# Editing a minibinder against a bacterial ferritin-like diiron domain-containing protein

Target sequence: MDFMQSETRINLARAFAGESQARNRYTIYADIARKEGQEYLARIFQETADNEKVHGEEFLEMIQKHAPAPQENIHIDAGYPFPLGSTAQNLAFAAAGELEEFTTAYPAFAELAKREGFQDVARLFEQIATIEGLHHNVFQQAHSQLTGGTLYQKPQPIVWRCLNCGYSYVAEKPYAKCPVCQKDQGWAEGDIDNKQLPSKQQKKEQNA

Starting binder: NYADDYQKVLEILDESEDAEEAFDRMFDYFDDDESKVTFFAGFVMIYFGLESWDEAYDLVDEVEESR

All structures and binding outcomes here were computed, and none was measured.

## Design 1: A3S, F39V, W53S

Binder A3 lay against target T103, F39 against target F102, P107, E126 and A129, and W53 against target Q127 and T130. With these changed to serine, valine and serine, predicted binding was far weaker than for the starting design. No reliable complex emerged. Shrinking two aromatics probably removed much contact surface, though no edit could be blamed individually.

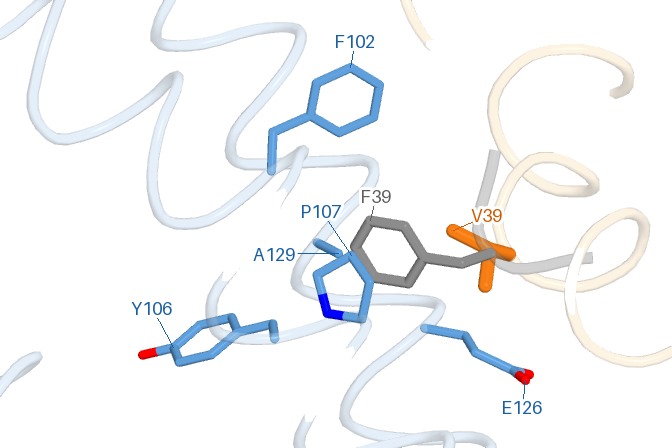
F39V near target F102, P107, E126 and A129, with the old side chain gray, the new one orange and target residues blue. Throughout, dashed lines are the polar contacts of just the one model drawn; the text follows the consensus of the predictions, so the two can differ.

## Design 2: L13K

Lysine replaced binder L13, in helix 1, which only grazed target K200. Predicted affinity fell sharply from the start, and the binder's placement became uncertain. So slight a contact did not explain this; the leucine may have supported the binder's own fold.

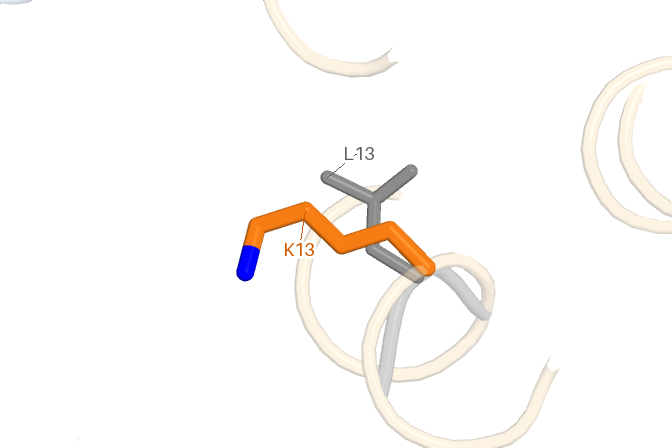
L13K laid onto the earlier pose, with no target residue close enough to draw.

## Design 3: A3V, Y6A, D14Q

In helix 1, A3 touched target T103, Y6 rested on target F102 and hydrogen-bonded to N137, and D14 formed a salt bridge with target K203. The triple variant was expected to be a much weaker binder than the start and had no dependable pose. Losing the ring or the charge could have contributed, but the effects were inseparable.

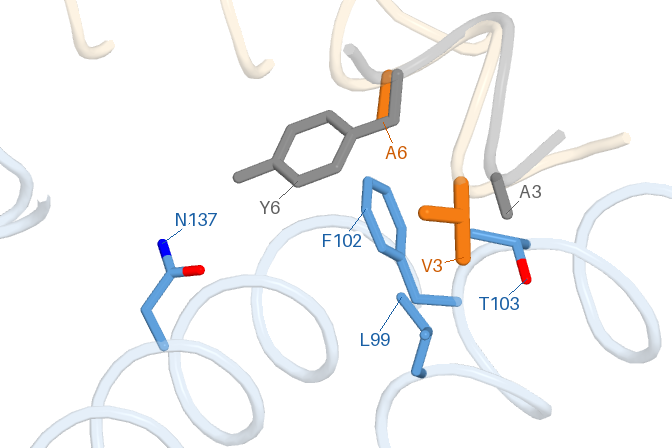
Y6A and A3V laid onto the earlier pose, beside target L99, F102, T103 and N137.

## Design 4: Y2Q

Binder Y2, in the N-terminal loop, lay on target T103 and P107 and shared a backbone hydrogen bond with T103. With glutamine there, predicted binding was much weaker than at the start, with no credible docking. Glutamine could offer the same backbone bond, so the ring's packing was probably what mattered.

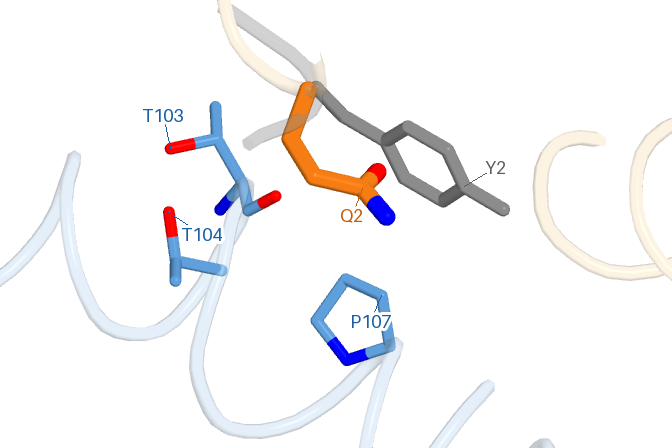
Y2Q beside target T103, T104 and P107.

## Design 5: G42A

This edit added a methyl group at binder G42, in helix 3, which scarcely reached target T130. Predicted affinity dropped far below the start, and the complex could not be modelled reliably. The helix may have approached the target too closely to leave room for a side chain.

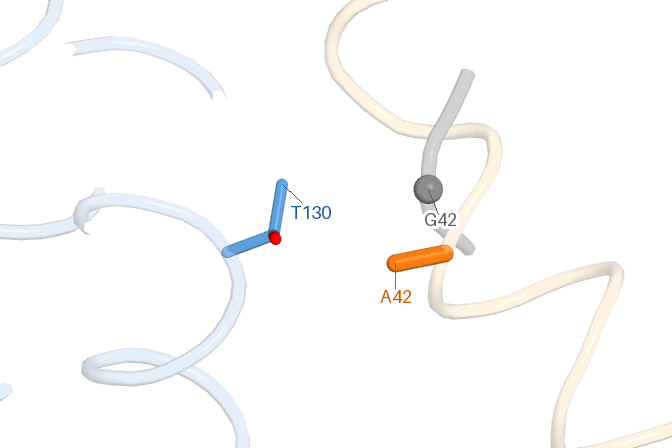
G42A next to target T130.

## Design 6: Y6L

Leucine took the place of binder Y6, the partner of target F102 and N137. The design was predicted to bind far more weakly than the start and found no settled position. Hydrophobicity alone seemed insufficient, since leucine had neither a flat ring nor a hydroxyl.

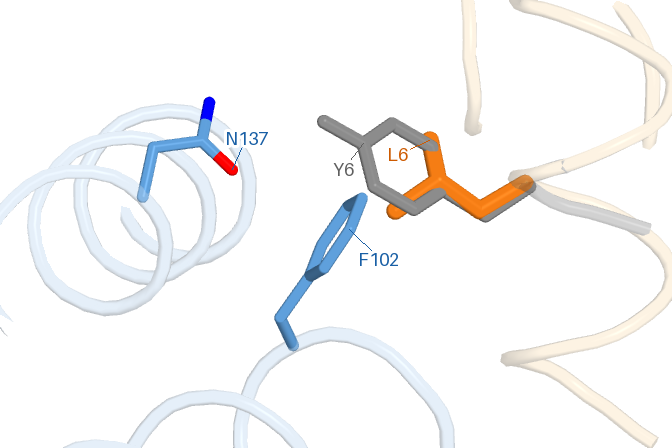
Y6L laid onto the earlier pose, with target F102 and N137.

## Design 7: Y47L

Binder Y47, in helix 3, leaned on S199 and K200 in the target's C-terminal stretch. Changing it to leucine made predicted binding much weaker than at the start. L47 met target P198 instead, the binder shifted, and both the D14 salt bridge to target K203 and the F39 contact with target E126 disappeared. Tyrosine's longer reach may have helped position the binder.

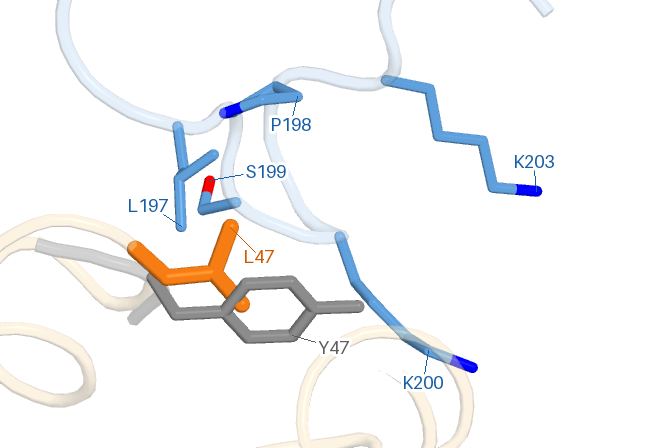
Y47L among target L197, P198, S199, K200 and K203.

## Design 8: L13Q

Binder L13, marginally in contact with target K200, became glutamine. This was expected to be a far weaker binder than the start, and its pose was unreliable. Glutamine was neutral, so lysine's charge was unlikely to be the whole explanation in design 2.

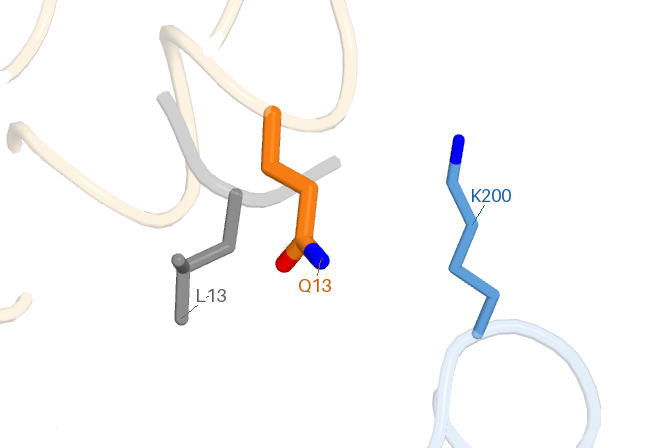
L13Q laid onto the earlier pose, near target K200.

## Design 9: Y6F

This edit removed the hydroxyl from binder Y6, which bonded to target N137 while the ring contacted F102. Predicted affinity fell relative to the start. F6 stayed on F102 without the hydrogen bond, and binder I46 gained contact with target Q196. The decline was milder than with leucine, suggesting that both ring and hydroxyl contributed.

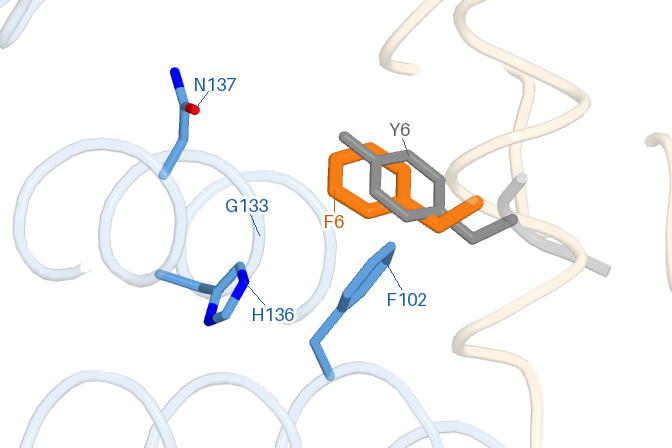
Y6F with target F102, G133, H136 and N137.

## Design 10: L13F

Phenylalanine was placed at binder position 13, where leucine had just brushed target K200. Predicted binding was far weaker than at the start, with no trustworthy complex. Since hydrophobic, neutral polar and charged replacements had fared alike, leucine's particular shape may have been needed within the binder.

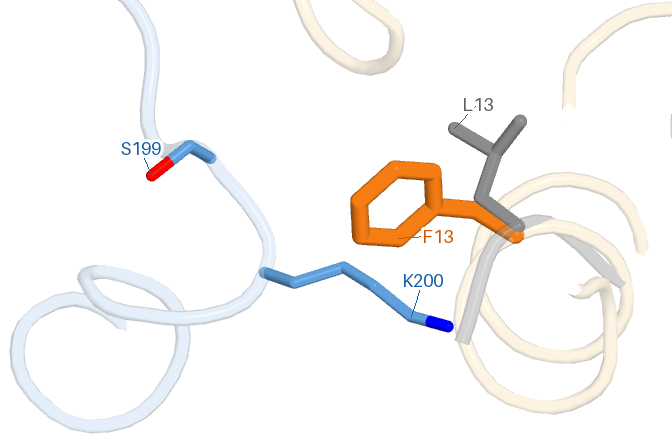
L13F laid onto the earlier pose, near target S199 and K200.

## Design 11: L13D, T38Y, G42L

These binder residues all touched the target only faintly: L13 at K200, T38 at K114 and E126, and G42 at T130. With the edits combined, predicted affinity fell steeply from the start, and no convincing pose remained. Positions 13 and 42 had each proved sensitive alone, so little could be learned about T38Y.

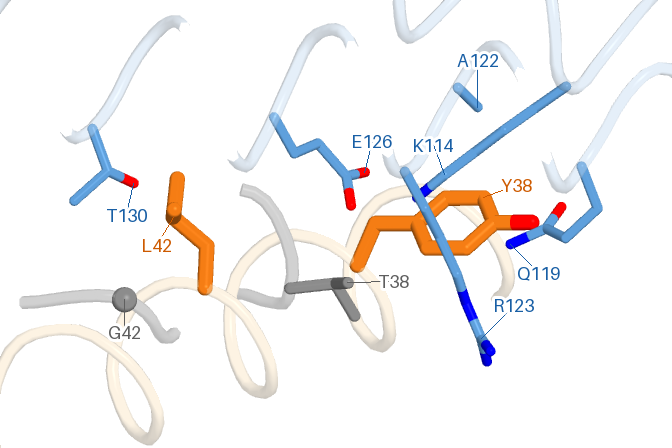
T38Y and G42L laid onto the earlier pose, with target K114, R123, E126 and T130 among the neighbors.

## Design 12: S35F

Binder S35, in helix 3, barely reached target K114. With phenylalanine there, the design was predicted to bind more tightly than the start. F35 settled against target A110 and E111, probably covering the alanine and the nonpolar part of the glutamate, which serine was too short to reach. This became the best design so far, and S35F was carried forward.

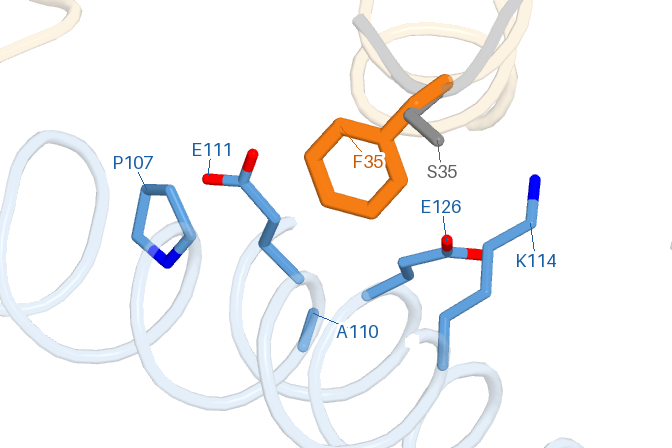
S35F beside target P107, A110, E111, K114 and E126.

## Design 13: Y2F, F39Q, F43N

Binder Y2 contacted target T103 and P107. In helix 3, F39 lay on target F102, P107, E126 and A129, and F43 on target F102, T130 and L197. After these edits, predicted binding was much weaker than for design 12, and the docking was uncertain. Polar amides probably suited this largely nonpolar patch poorly, although none of the edits was tested alone.

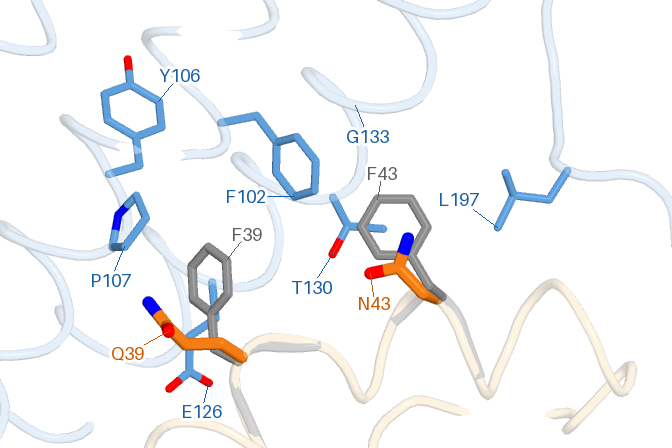
F39Q and F43N laid onto the earlier pose, near target F102, P107, E126, T130 and L197.

## Design 14: A3E, D14W, T38V

Binder A3 touched target T103, D14 paired with target K203, and T38 grazed target E126. With glutamate, tryptophan and valine in their places, predicted affinity rose above design 12. All three edits were kept in the new best design so far.

E3 reached target L99 as well as T103, while V38 still barely met E126. W14 gave up the salt bridge but spread over target S199, K200 and K203 and hydrogen-bonded to the P198 backbone. Binder L10 gained contact with P198, while binder S16 lost its hydrogen bond to K200 and Y47 its contact with K203. The broad indole may have suited this stretch, but the gain could be credited only to the set.

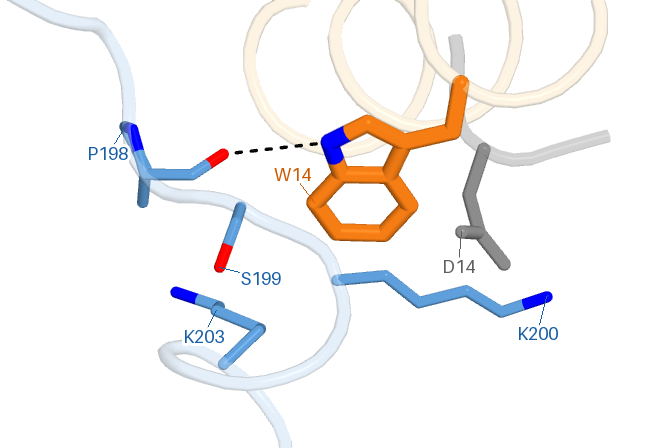
D14W against target P198, S199, K200 and K203.

## Design 15: F35H

Histidine replaced binder F35, which by then rested on target A110, E111 and K114. The result was expected to be a weaker binder than design 14. H35 touched and hydrogen-bonded to K114 but left A110 and E111. The new bond apparently did not repay the lost nonpolar coverage.

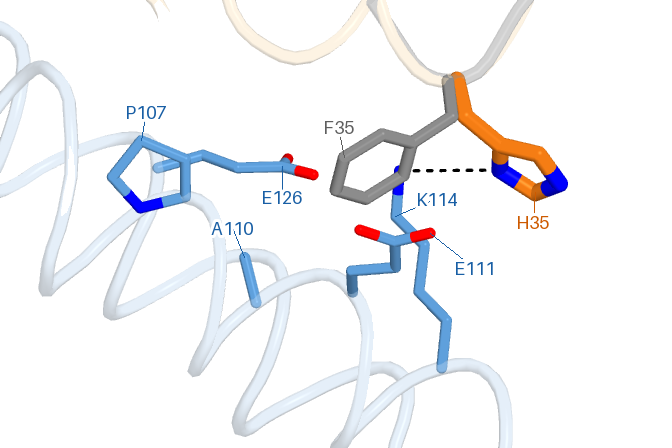
F35H near target P107, A110, E111, K114 and E126.

## Design 16: E3F, Y6F, F35I

Binder E3 contacted target L99 and T103, Y6 contacted target F102, and F35 covered target A110, E111 and K114. The edited design was predicted to bind much more weakly than design 14. F3 retained only L99, F6 stayed on F102, and I35 retained only E111. Binder Y57 switched its hydrogen bond from target Q127 to E126. Reduced packing was a plausible cause, but Y6F had also weakened predicted binding alone, so the blame could not be apportioned.

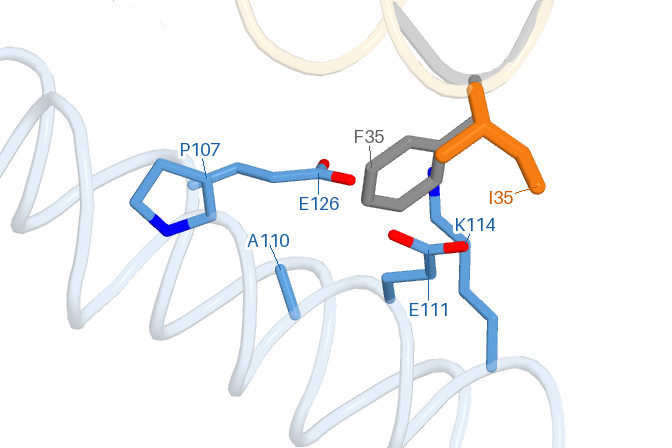
F35I with target P107, A110, E111, K114 and E126.

## Design 17: L13P, E34W, F43M

Binder L13 lightly touched target L197, E34 formed a salt bridge with target K114, and F43 nestled against target F102, T130, G133 and L197. With all three replaced, predicted affinity fell far below design 14, leaving no reliable pose. Proline could have disrupted helix 1, though the missing charge or ring might also have mattered.

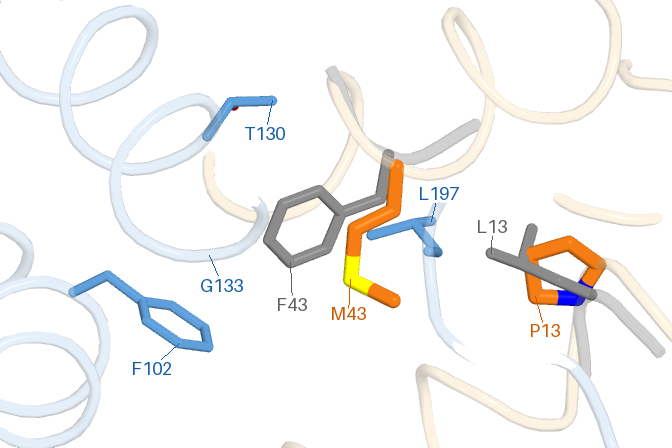
F43M and L13P laid onto the earlier pose, near target F102, T130, G133 and L197.

## Design 18: W53H

Binder W53, in helix 4, lay against target Q127 and T130. With histidine there, predicted binding was stronger than for design 14, and the edit was kept. H53 contacted only Q127, and binder Y6 gained contact with target L99. The contacts did not clearly explain the gain; a smaller, more polar ring may have sat more comfortably beside the glutamine.

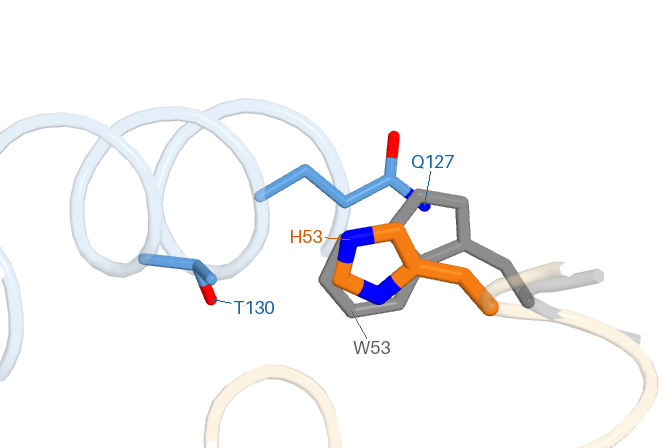
W53H beside target Q127 and T130.

## The resulting binder

Design 18 was the best overall, carrying A3E, D14W, S35F, T38V and W53H. Its interface was modelled with confidence, and it was predicted to bind far more tightly than the start.

Final sequence: NYEDDYQKVLEILWESEDAEEAFDRMFDYFDDDEFKVVFFAGFVMIYFGLESHDEAYDLVDEVEESR

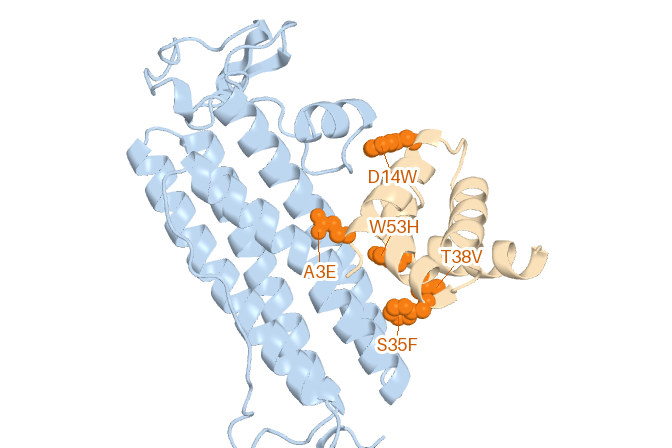
The whole final complex, with the target pale blue, the binder pale orange and side chains that differ from the start as orange spheres.

## What this target wants from a binder

The predictions favored aromatic side chains across the target's helical face. Binder F39 covered target P107, E126 and A129, and F43 covered F102, T130, G133 and L197, although both were replaced only in combinations. Single edits supported tyrosine at binder position 2, on target T103 and P107, and at position 6, on target L99 and F102, even though its bond to N137 did not persist. Against target A110, E111 and K114, phenylalanine at position 35 was preferred to serine or histidine. Near target Q127, histidine at position 53 was preferred to tryptophan, with binder Y57 hydrogen-bonding to the same glutamine.

Along the target's C-terminal stretch, the favored design placed binder I46 against Q196, L10 against L197, P198 and K203, and W14 against P198, S199, K200 and K203. W14 arrived together with E3 and V38, so its own contribution remained uncertain.

The predictions argued against replacing binder L13, enlarging G42, or exchanging Y6 or Y47 for leucine. None of L13, G42 and Y47 was among the main final contacts, so a small footprint on the target did not mean that a residue was free to change.